# Tuning a nanobody against a CHY-type domain-containing protein

The starting design was a 116-residue nanobody that sat against a patch of helices and loops on a CHY-type domain-containing protein, using all three CDRs.

Target sequence: MPTIQGFPIDDETRCIHYQQEIDVVAIQFACCGQFYPCYKCHAESVGHEIKTWPKSEFGANAIYCGKCRKTMAISDYLEKGECTHCGTRFNPGCARHYHIYFDV

Starting nanobody: EVQLVESGGGLVQAGGSLGLSCSASGLTISDAWMGWYRQAPGKQREFVARIIGLGFTYYADTVKGRFTISRDNAKNTVYLQMNSLKPEDTAVYYCSSYDEYGNDYWGQGTLVTVSS

This is the structural model for those sequences.
């Protein structure tokens, strides 16, 4: 079970930047291998440049579900928008920011 | 106020085609899951199709290969192209959304009748 870095405000990975009931995802960053609730948490915590996941690595279990505390593949996250383990629906608005995390 | 307004319903012969539209206001469809459900008389509302994220689509097995969901983000409009229609497709078709705030919205529905 990964440690969630940045500025989480609860045990379900809501953070100071994104606090909707459905903001229950955290993402492992390709540049450092650490999990953050969002790109803003990462940017405010580190001094290195962000790196996106290449498409060849979308099988990586880099998506953390704050509801069931399990990880899932990037490809499943992008395609389904919901947790493959517990079925919770993630915030659809996150699609605006996929390009920050993933080479899409 | 979020509004979803369906149009394009009507009477069509079996084997025919019909295109439905859903015009959205009060939300941006690219920030939401958009979909179509249908409800035949005396039956539960059932999932038909969904389009999410970067444009990934999903279909109920009963319509796969015959129906196509698409969207035009510039017009804030979702479409359902229905081909090879069967009498079993007769239903009220509802546009749906699941938005970035966790809210579900529904249109008033548009009736599709497929005659044999």
């Amino acid at each position: 079970m990964p440690t969630i870095q940045g500025f989480p405000i609860d045990d379900e990975t809501r953070c100071i930047h994104y606090q909707q009931e459905i903001d229950v995802v955290a993402i492992q960053f390709a540049c450092c291998g650490q999990f953050y609730p969002c790109y803003k948490c990462h940017a405010e915590s580190v001094g290195h440049e962000i790196k996106t996941w290449p498409k060849s690595e979308f099988g990586a279990n880099a998506i953390y579900c704050g509801k069931c505390r399990k990880t899932m593949a990037i490809s499943d996250y992008l395609e389904k928008g919901e947790c493959t383990h517990c079925g919770t629906r993630f915030n659809p608005g996150c699609a605006r920011h996929y390009h920050i995390y993933f080479d899409v | 106020e979020v509004q979803l307004v369906e149009s394009g319903g009507g009477l069509v012969q079996a084997g025919g085609s019909l295109g439905l539209s859903c015009s959205a206001s009060g939300l941006t469809i690219s920030d939401a899951w958009m979909g179509w459900y249908r409800q035949a008389p005396g039956k539960q509302r059932e999932f038909v199709a969904r389009i999410i994220g970067l444009g990934f689509t999903y279909y109920a097995d009963t319509v796969k290969g015959r129906f196509t969901i698409s969207r035009d983000n510039a017009k804030n409009t979702v479409y359902l192209q229905m081909n090879s229609l069967k009498p079993e497709d007769t239903a009220v078709y509802y546009c749906s959304s699941y938005d970035e705030y966790g809210n579900d919205y529904w249109g008033q529905g548009t009736l599709v009748t497929v005659s044999s």

Every structure and outcome here was predicted computationally, and none was checked at the bench. Residues are numbered sequentially along each chain, without an antibody scheme.

In CDR1, Asp31 formed a salt bridge with target Arg96, and Trp33 lay against target Gly81, Arg89 and Pro92. In CDR2, Arg50 paired with target Glu82, while Ile52, Phe56 and Tyr58 covered the target's helical stretch from Leu78 to Lys80. Binder Leu54 reached target Tyr98 and Val104.

CDR3 had a Tyr98 of its own, which rested on target Ile22, Arg89 and Pro92. Binder Glu100 made a backbone hydrogen bond to target Asn91 and a salt bridge with target Arg96, and binder Asp104 paired with target Arg89.

## Round 1: Valine in place of Phe56

With valine in place of Phe56 in CDR2, predicted affinity fell sharply against the starting design. The ring had covered target Leu78 and Glu79, whereas the short valine reached only Glu79. Binder Asp31 also stopped packing against target Arg96. The likely problem was giving up buried surface with nothing in return.

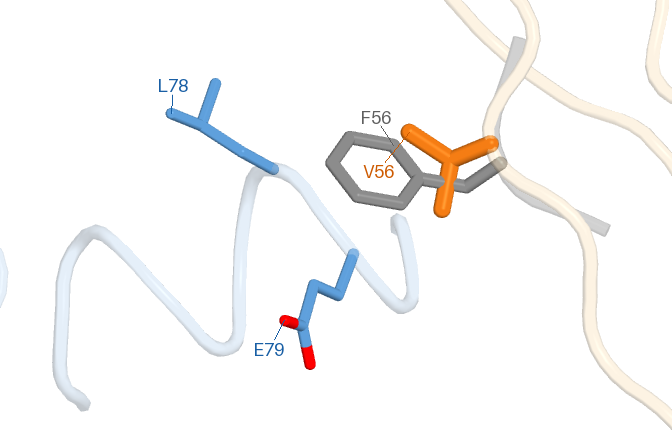
Valine (orange) in place of binder Phe56 (gray), with target Leu78 and Glu79 in blue. Each close-up shows one of several predicted models, with close polar atoms joined by dashes; the text counts only contacts that most of the models share.

## Round 2: Proline in place of Leu54

Proline in place of Leu54 in CDR2 was predicted to destabilize the complex severely. Leucine had made nonpolar contacts with target Tyr98 and Val104, and the variant could not be placed reliably on the target. Proline has less reach and restricts the backbone, so it may have distorted the loop.

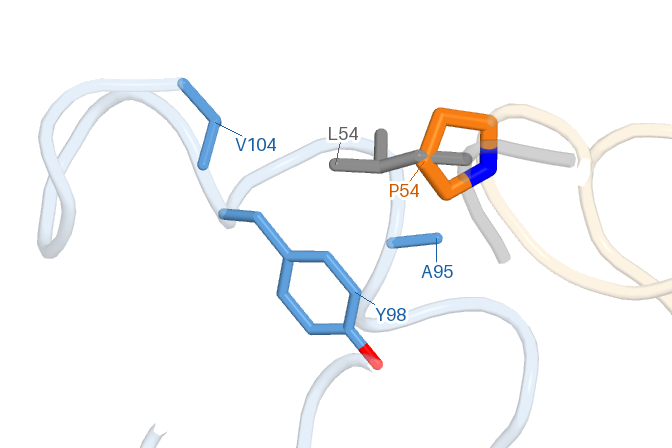
Proline in place of binder Leu54, overlaid on the earlier pose beside target Ala95, Tyr98 and Val104.

## Round 3: Leucine in place of Tyr98

Predicted binding was greatly reduced by leucine in place of the binder's Tyr98. This CDR3 tyrosine had lain across target Ile22, Arg89 and Pro92 and hydrogen-bonded to the Arg89 backbone. No dependable arrangement emerged with leucine, which suggested that hydrophobicity alone could not replace a broad, flat ring.

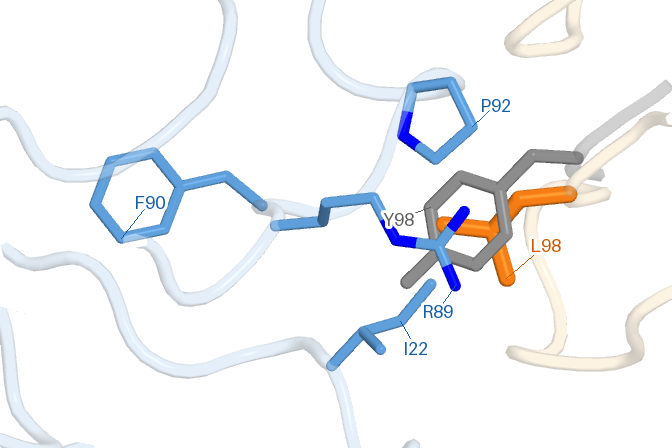
Leucine in place of binder Tyr98, with target Ile22, Arg89, Phe90 and Pro92.

## Round 4: Phenylalanine in place of Leu54

Phenylalanine in place of binder Leu54 caused a large decrease in predicted affinity. The position stayed hydrophobic, which in principle suited target Tyr98 and Val104, but the nanobody's placement became uncertain. A rigid ring may have been too bulky for the space that leucine occupied.

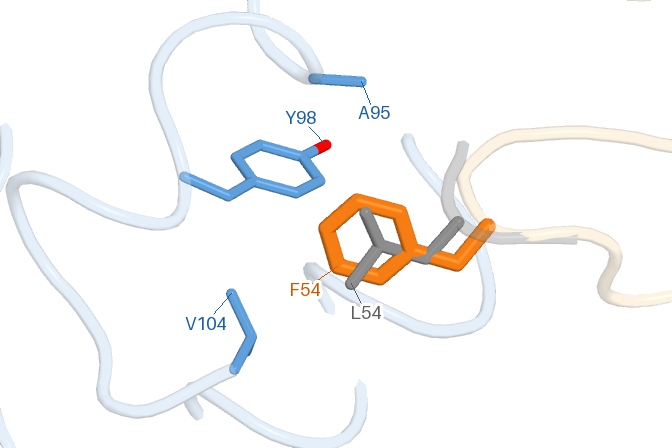
Phenylalanine in place of binder Leu54, with target Ala95, Tyr98 and Val104.

## Round 5: Tyrosine in place of Leu54

Tyrosine in place of binder Leu54 was predicted to diminish binding greatly. The modelled complex was too doubtful to show what replaced leucine's contacts with target Tyr98 and Val104. Two aromatic residues had now fared alike, pointing to shape as the probable obstacle, with or without a hydroxyl.

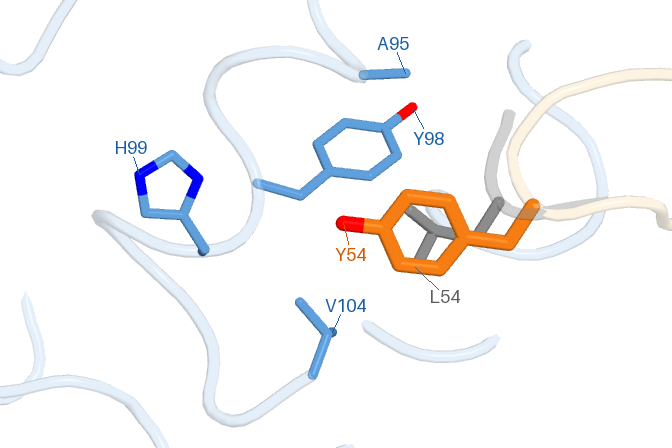
Tyrosine in place of binder Leu54, with target Ala95, Tyr98, His99 and Val104.

## Round 6: Valine in place of Tyr98

Predicted affinity fell steeply with valine in place of binder Tyr98. The variant had no convincing docked position, so the explanation remained an inference: valine is shorter even than leucine, and probably could not span target Ile22, Arg89 and Pro92 as the ring had.

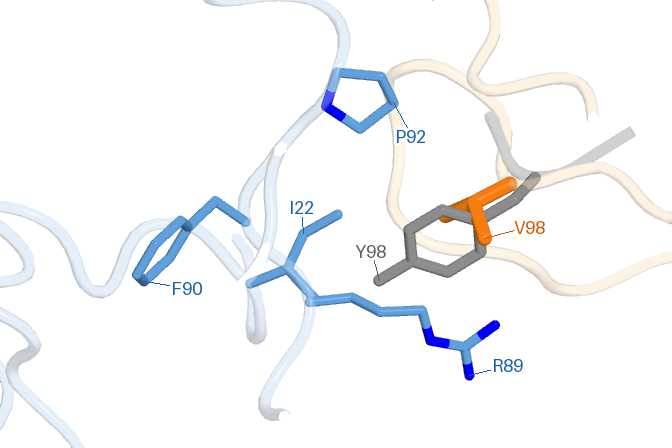
Valine in place of binder Tyr98, with target Ile22, Arg89, Phe90 and Pro92.

## Round 7: Phenylalanine in place of Gly53

Putting phenylalanine in place of Gly53 in CDR2 was predicted to destabilize the complex substantially. Glycine had only grazed target Ala95, and the variant gave no trustworthy fit. Sparse contact need not mean spare room, and the loop may have relied on glycine's small size or backbone freedom.

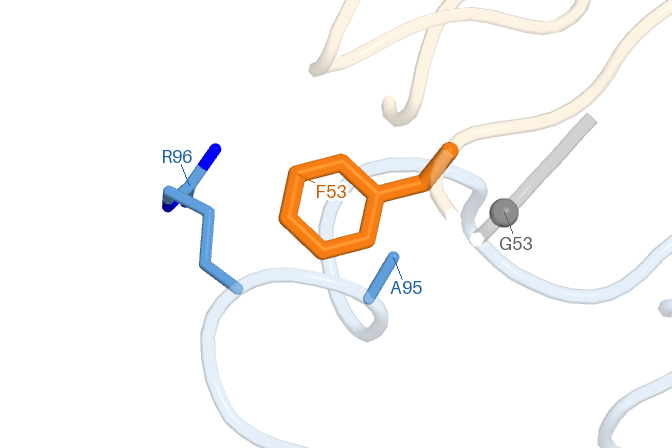
Phenylalanine in place of binder Gly53, overlaid on the earlier pose beside target Ala95 and Arg96.

## Round 8: Leucine in place of Phe56

Leucine in place of binder Phe56 left predicted binding much reduced. Whether it could still touch target Leu78 and Glu79 was unclear, because the complex was poorly defined. Like valine, it presumably covered this helix less well than the ring while offering no compensating polar interaction.

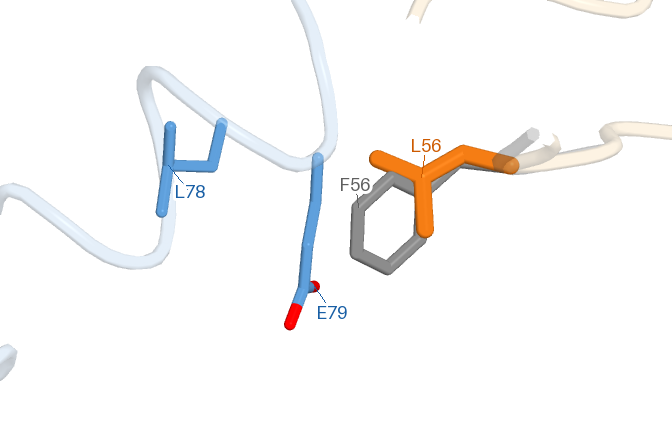
Leucine in place of binder Phe56, overlaid on the earlier pose beside target Leu78 and Glu79.

## Round 9: Phenylalanine in place of Ile52

With phenylalanine in place of Ile52 in CDR2, predicted affinity decreased markedly. Isoleucine had leaned on target Lys80, whose long hydrocarbon stem can suit a nonpolar neighbour. No clear binding mode emerged for the variant, perhaps because the larger ring crowded the helix.

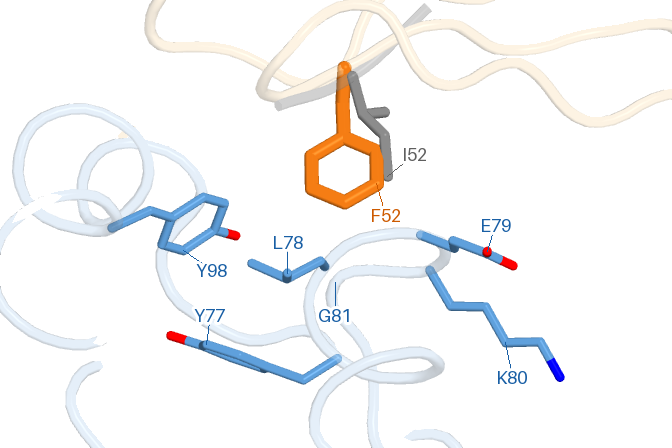
Phenylalanine in place of binder Ile52, with target Tyr77 through Gly81 and Tyr98.

## Round 10: Histidine in place of Tyr58

With histidine in place of Tyr58 in CDR2, predicted affinity rose above that of the starting design. Tyrosine had hydrogen-bonded to the backbone of target Glu79 and touched both Glu79 and Lys80. Histidine kept the bond and the Glu79 packing but let go of Lys80.

A smaller polar ring may have fitted more comfortably, though the contacts alone did not explain the gain. This became the best design so far, and His58 was carried forward.

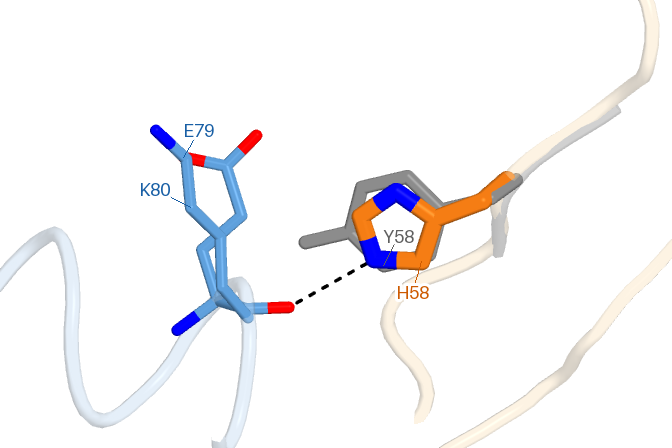
Histidine in place of binder Tyr58, with target Glu79 and Lys80.

## Round 11: Glutamate in place of Tyr98

Glutamate in place of binder Tyr98 was predicted to diminish binding severely relative to the His58 design. An acid might seem a natural partner for target Arg89, but no credible complex resulted. The ring had also covered target Ile22 and Pro92, nonpolar residues against which a charge was probably costly to bury.

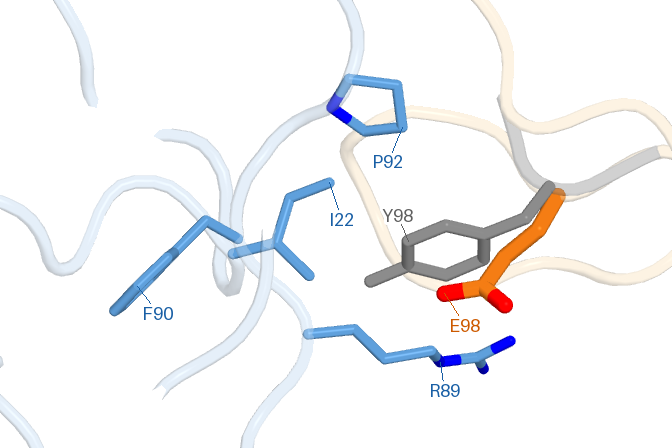
Glutamate in place of binder Tyr98, overlaid on the earlier pose beside target Ile22, Arg89, Phe90 and Pro92.

## Round 12: Glutamate in place of Gly53

Predicted affinity fell far below that of the best design so far with glutamate in place of binder Gly53. Where glycine had merely brushed target Ala95, glutamate pressed against Pro92 and Ala95 and hydrogen-bonded to target Tyr98. Binder Trp33, Ile52 and Leu54 gained contacts with target Glu82, Glu79 and Leu78, respectively.

However, binder Leu54 lost target Val104, and binder Asp31 lost its packing against target Arg96. The added side chain may have shifted the interface unfavorably or strained the loop, outweighing the new contacts.

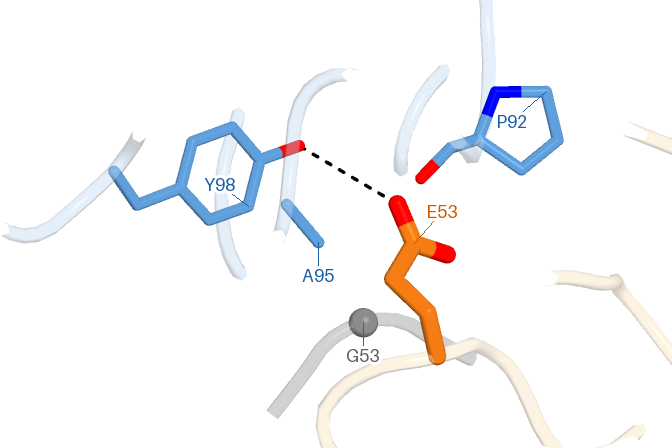
Glutamate in place of binder Gly53, with target Pro92, Ala95 and Tyr98.

## Round 13: Glutamine in place of Tyr98

Glutamine in place of binder Tyr98 greatly reduced predicted binding. The ring's contacts with target Ile22, Arg89 and Pro92 gave way to an uncertain placement. Since glutamine is neutral, charge was unlikely to be the whole explanation for the glutamate result at this position. The missing ring was the common factor.

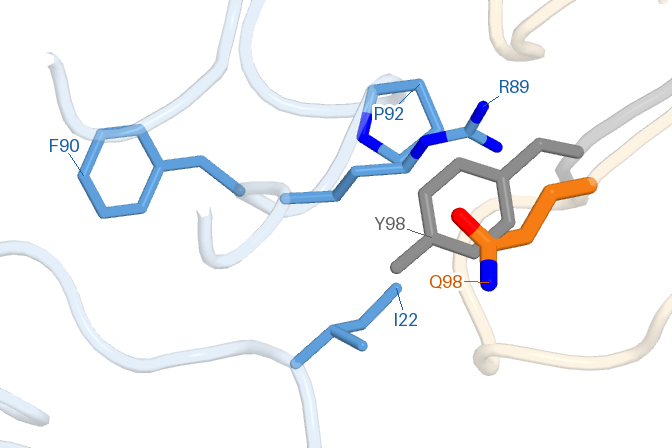
Glutamine in place of binder Tyr98, with target Ile22, Arg89, Phe90 and Pro92.

## Round 14: Lysine in place of Phe56

Lysine in place of binder Phe56 left predicted binding essentially unchanged. It lost the ring's contact with target Leu78, but still lay along Glu79 and added a salt bridge to it. That charge pair plausibly repaid the lost packing, which neither valine nor leucine could offer. With no clear gain, the best design so far kept Phe56.

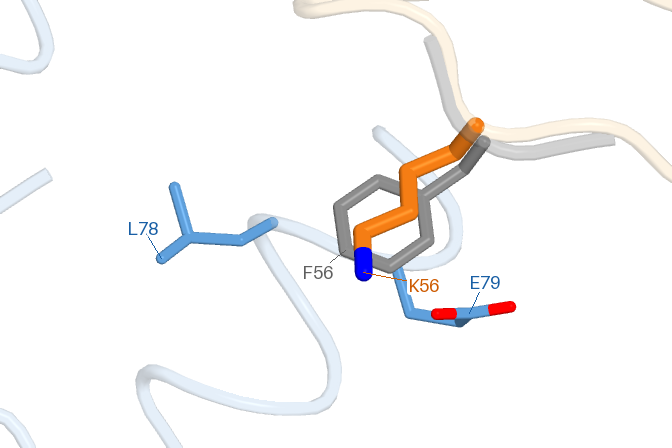
Lysine in place of binder Phe56, with target Leu78 and Glu79.

## Round 15: Aspartate in place of Tyr98

Aspartate in place of binder Tyr98 was predicted to destabilize the complex heavily. The nanobody found no well-defined position, leaving no evidence of a salt bridge with target Arg89. Short and charged, aspartate seemed poorly equipped to cover target Ile22 and Pro92 as tyrosine had.

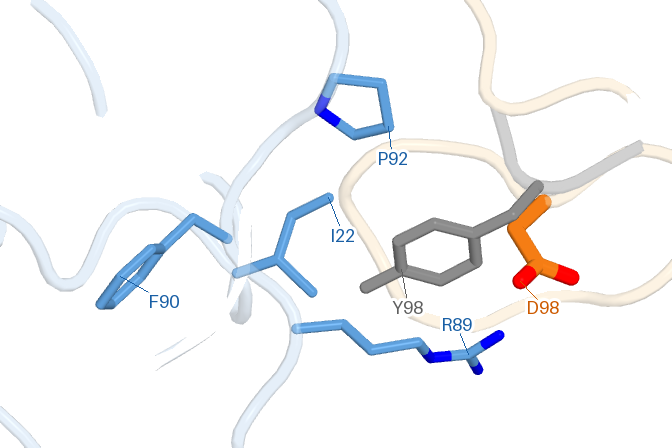
Aspartate in place of binder Tyr98, overlaid on the earlier pose beside target Ile22, Arg89, Phe90 and Pro92.

## Round 16: Phenylalanine in place of Tyr98

Phenylalanine in place of binder Tyr98 was predicted to boost binding over the His58 design. It preserved the packing against target Ile22, Arg89 and Pro92 while giving up the hydrogen bond to the Arg89 backbone. Binder Trp33 also picked up a contact with target Glu82.

This substitution removed only the hydroxyl, so the ring appeared to be what mattered. The hydrogen bond may not have repaid the cost of stripping water from that group. Phe98 joined His58 in the best design so far.

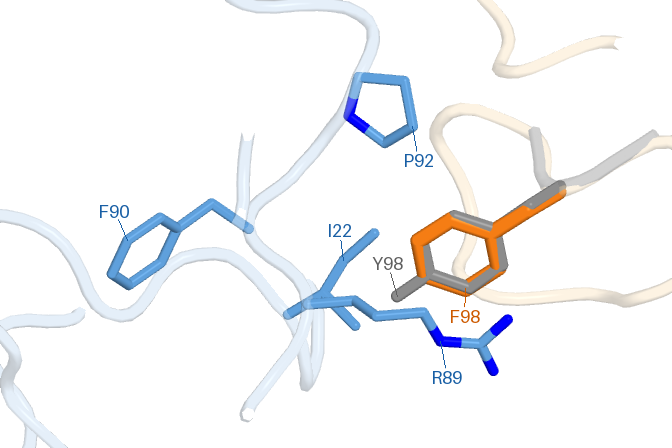
Phenylalanine in place of binder Tyr98, with target Ile22, Arg89, Phe90 and Pro92.

## Round 17: Isoleucine in place of Asp104

With isoleucine in place of Asp104 in CDR3, predicted affinity decreased sharply from that of the His58 and Phe98 design. The salt bridge with target Arg89 disappeared, and isoleucine made no consistent contact of its own. Binder Trp33 lost target Glu82, and binder Arg50 now sat close to target Arg89. Leaving that arginine without its acidic partner and near another positive charge probably contributed to the decline.

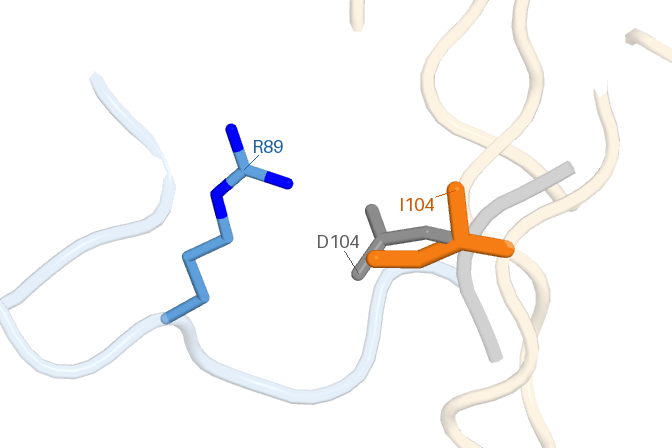
Isoleucine in place of binder Asp104, with target Arg89.

## The final design and what the predictions favor

The best design overall came from round 16, with histidine in place of Tyr58 and phenylalanine in place of Tyr98.

Final nanobody: EVQLVESGGGLVQAGGSLGLSCSASGLTISDAWMGWYRQAPGKQREFVARIIGLGFTHYADTVKGRFTISRDNAKNTVYLQMNSLKPEDTAVYYCSSFDEYGNDYWGQGTLVTVSS

Its predicted binding was greatly improved over the start, and its interface was modelled with confidence. This held even though the initial salt bridges from binder Arg50 to target Glu82 and from binder Glu100 to target Arg96 were no longer seen.

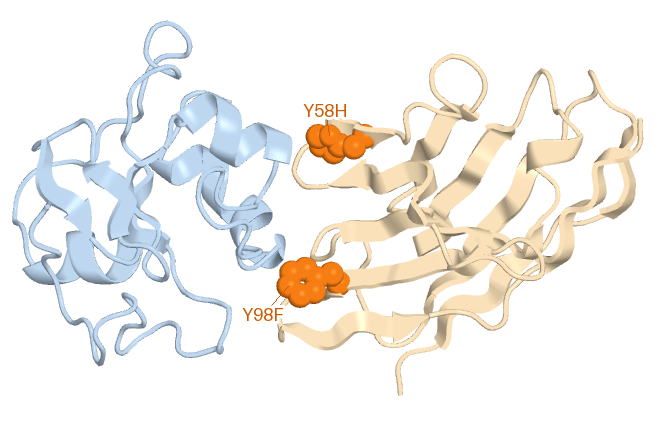
The final complex, with the target in pale blue, the nanobody in pale orange and its His58 and Phe98 side chains as orange spheres.

Around target Ile22, Arg89 and Pro92, the predictions favor aromatic packing with an acid nearby. Binder position 98 did best as phenylalanine, followed by tyrosine, while Asp104 supplied the countercharge to Arg89. Binder Trp33, Asp31 and Glu100 also held contacts in the final interface, though they were never varied.

Along target Leu78 to Lys80, the predictions favor histidine at binder position 58, hydrogen-bonded to the backbone of target Glu79. Position 56 suited either phenylalanine for packing or lysine for a salt bridge. The neighbouring CDR2 residues did best as they began, with isoleucine at 52, glycine at 53 and leucine at 54.

The predictions argue against aliphatic, amide or acidic side chains at binder position 98, aromatic bulk at 52 through 54, glutamate at 53, proline at 54, valine or leucine at 56, and trading the acid at 104 for a nonpolar residue such as isoleucine.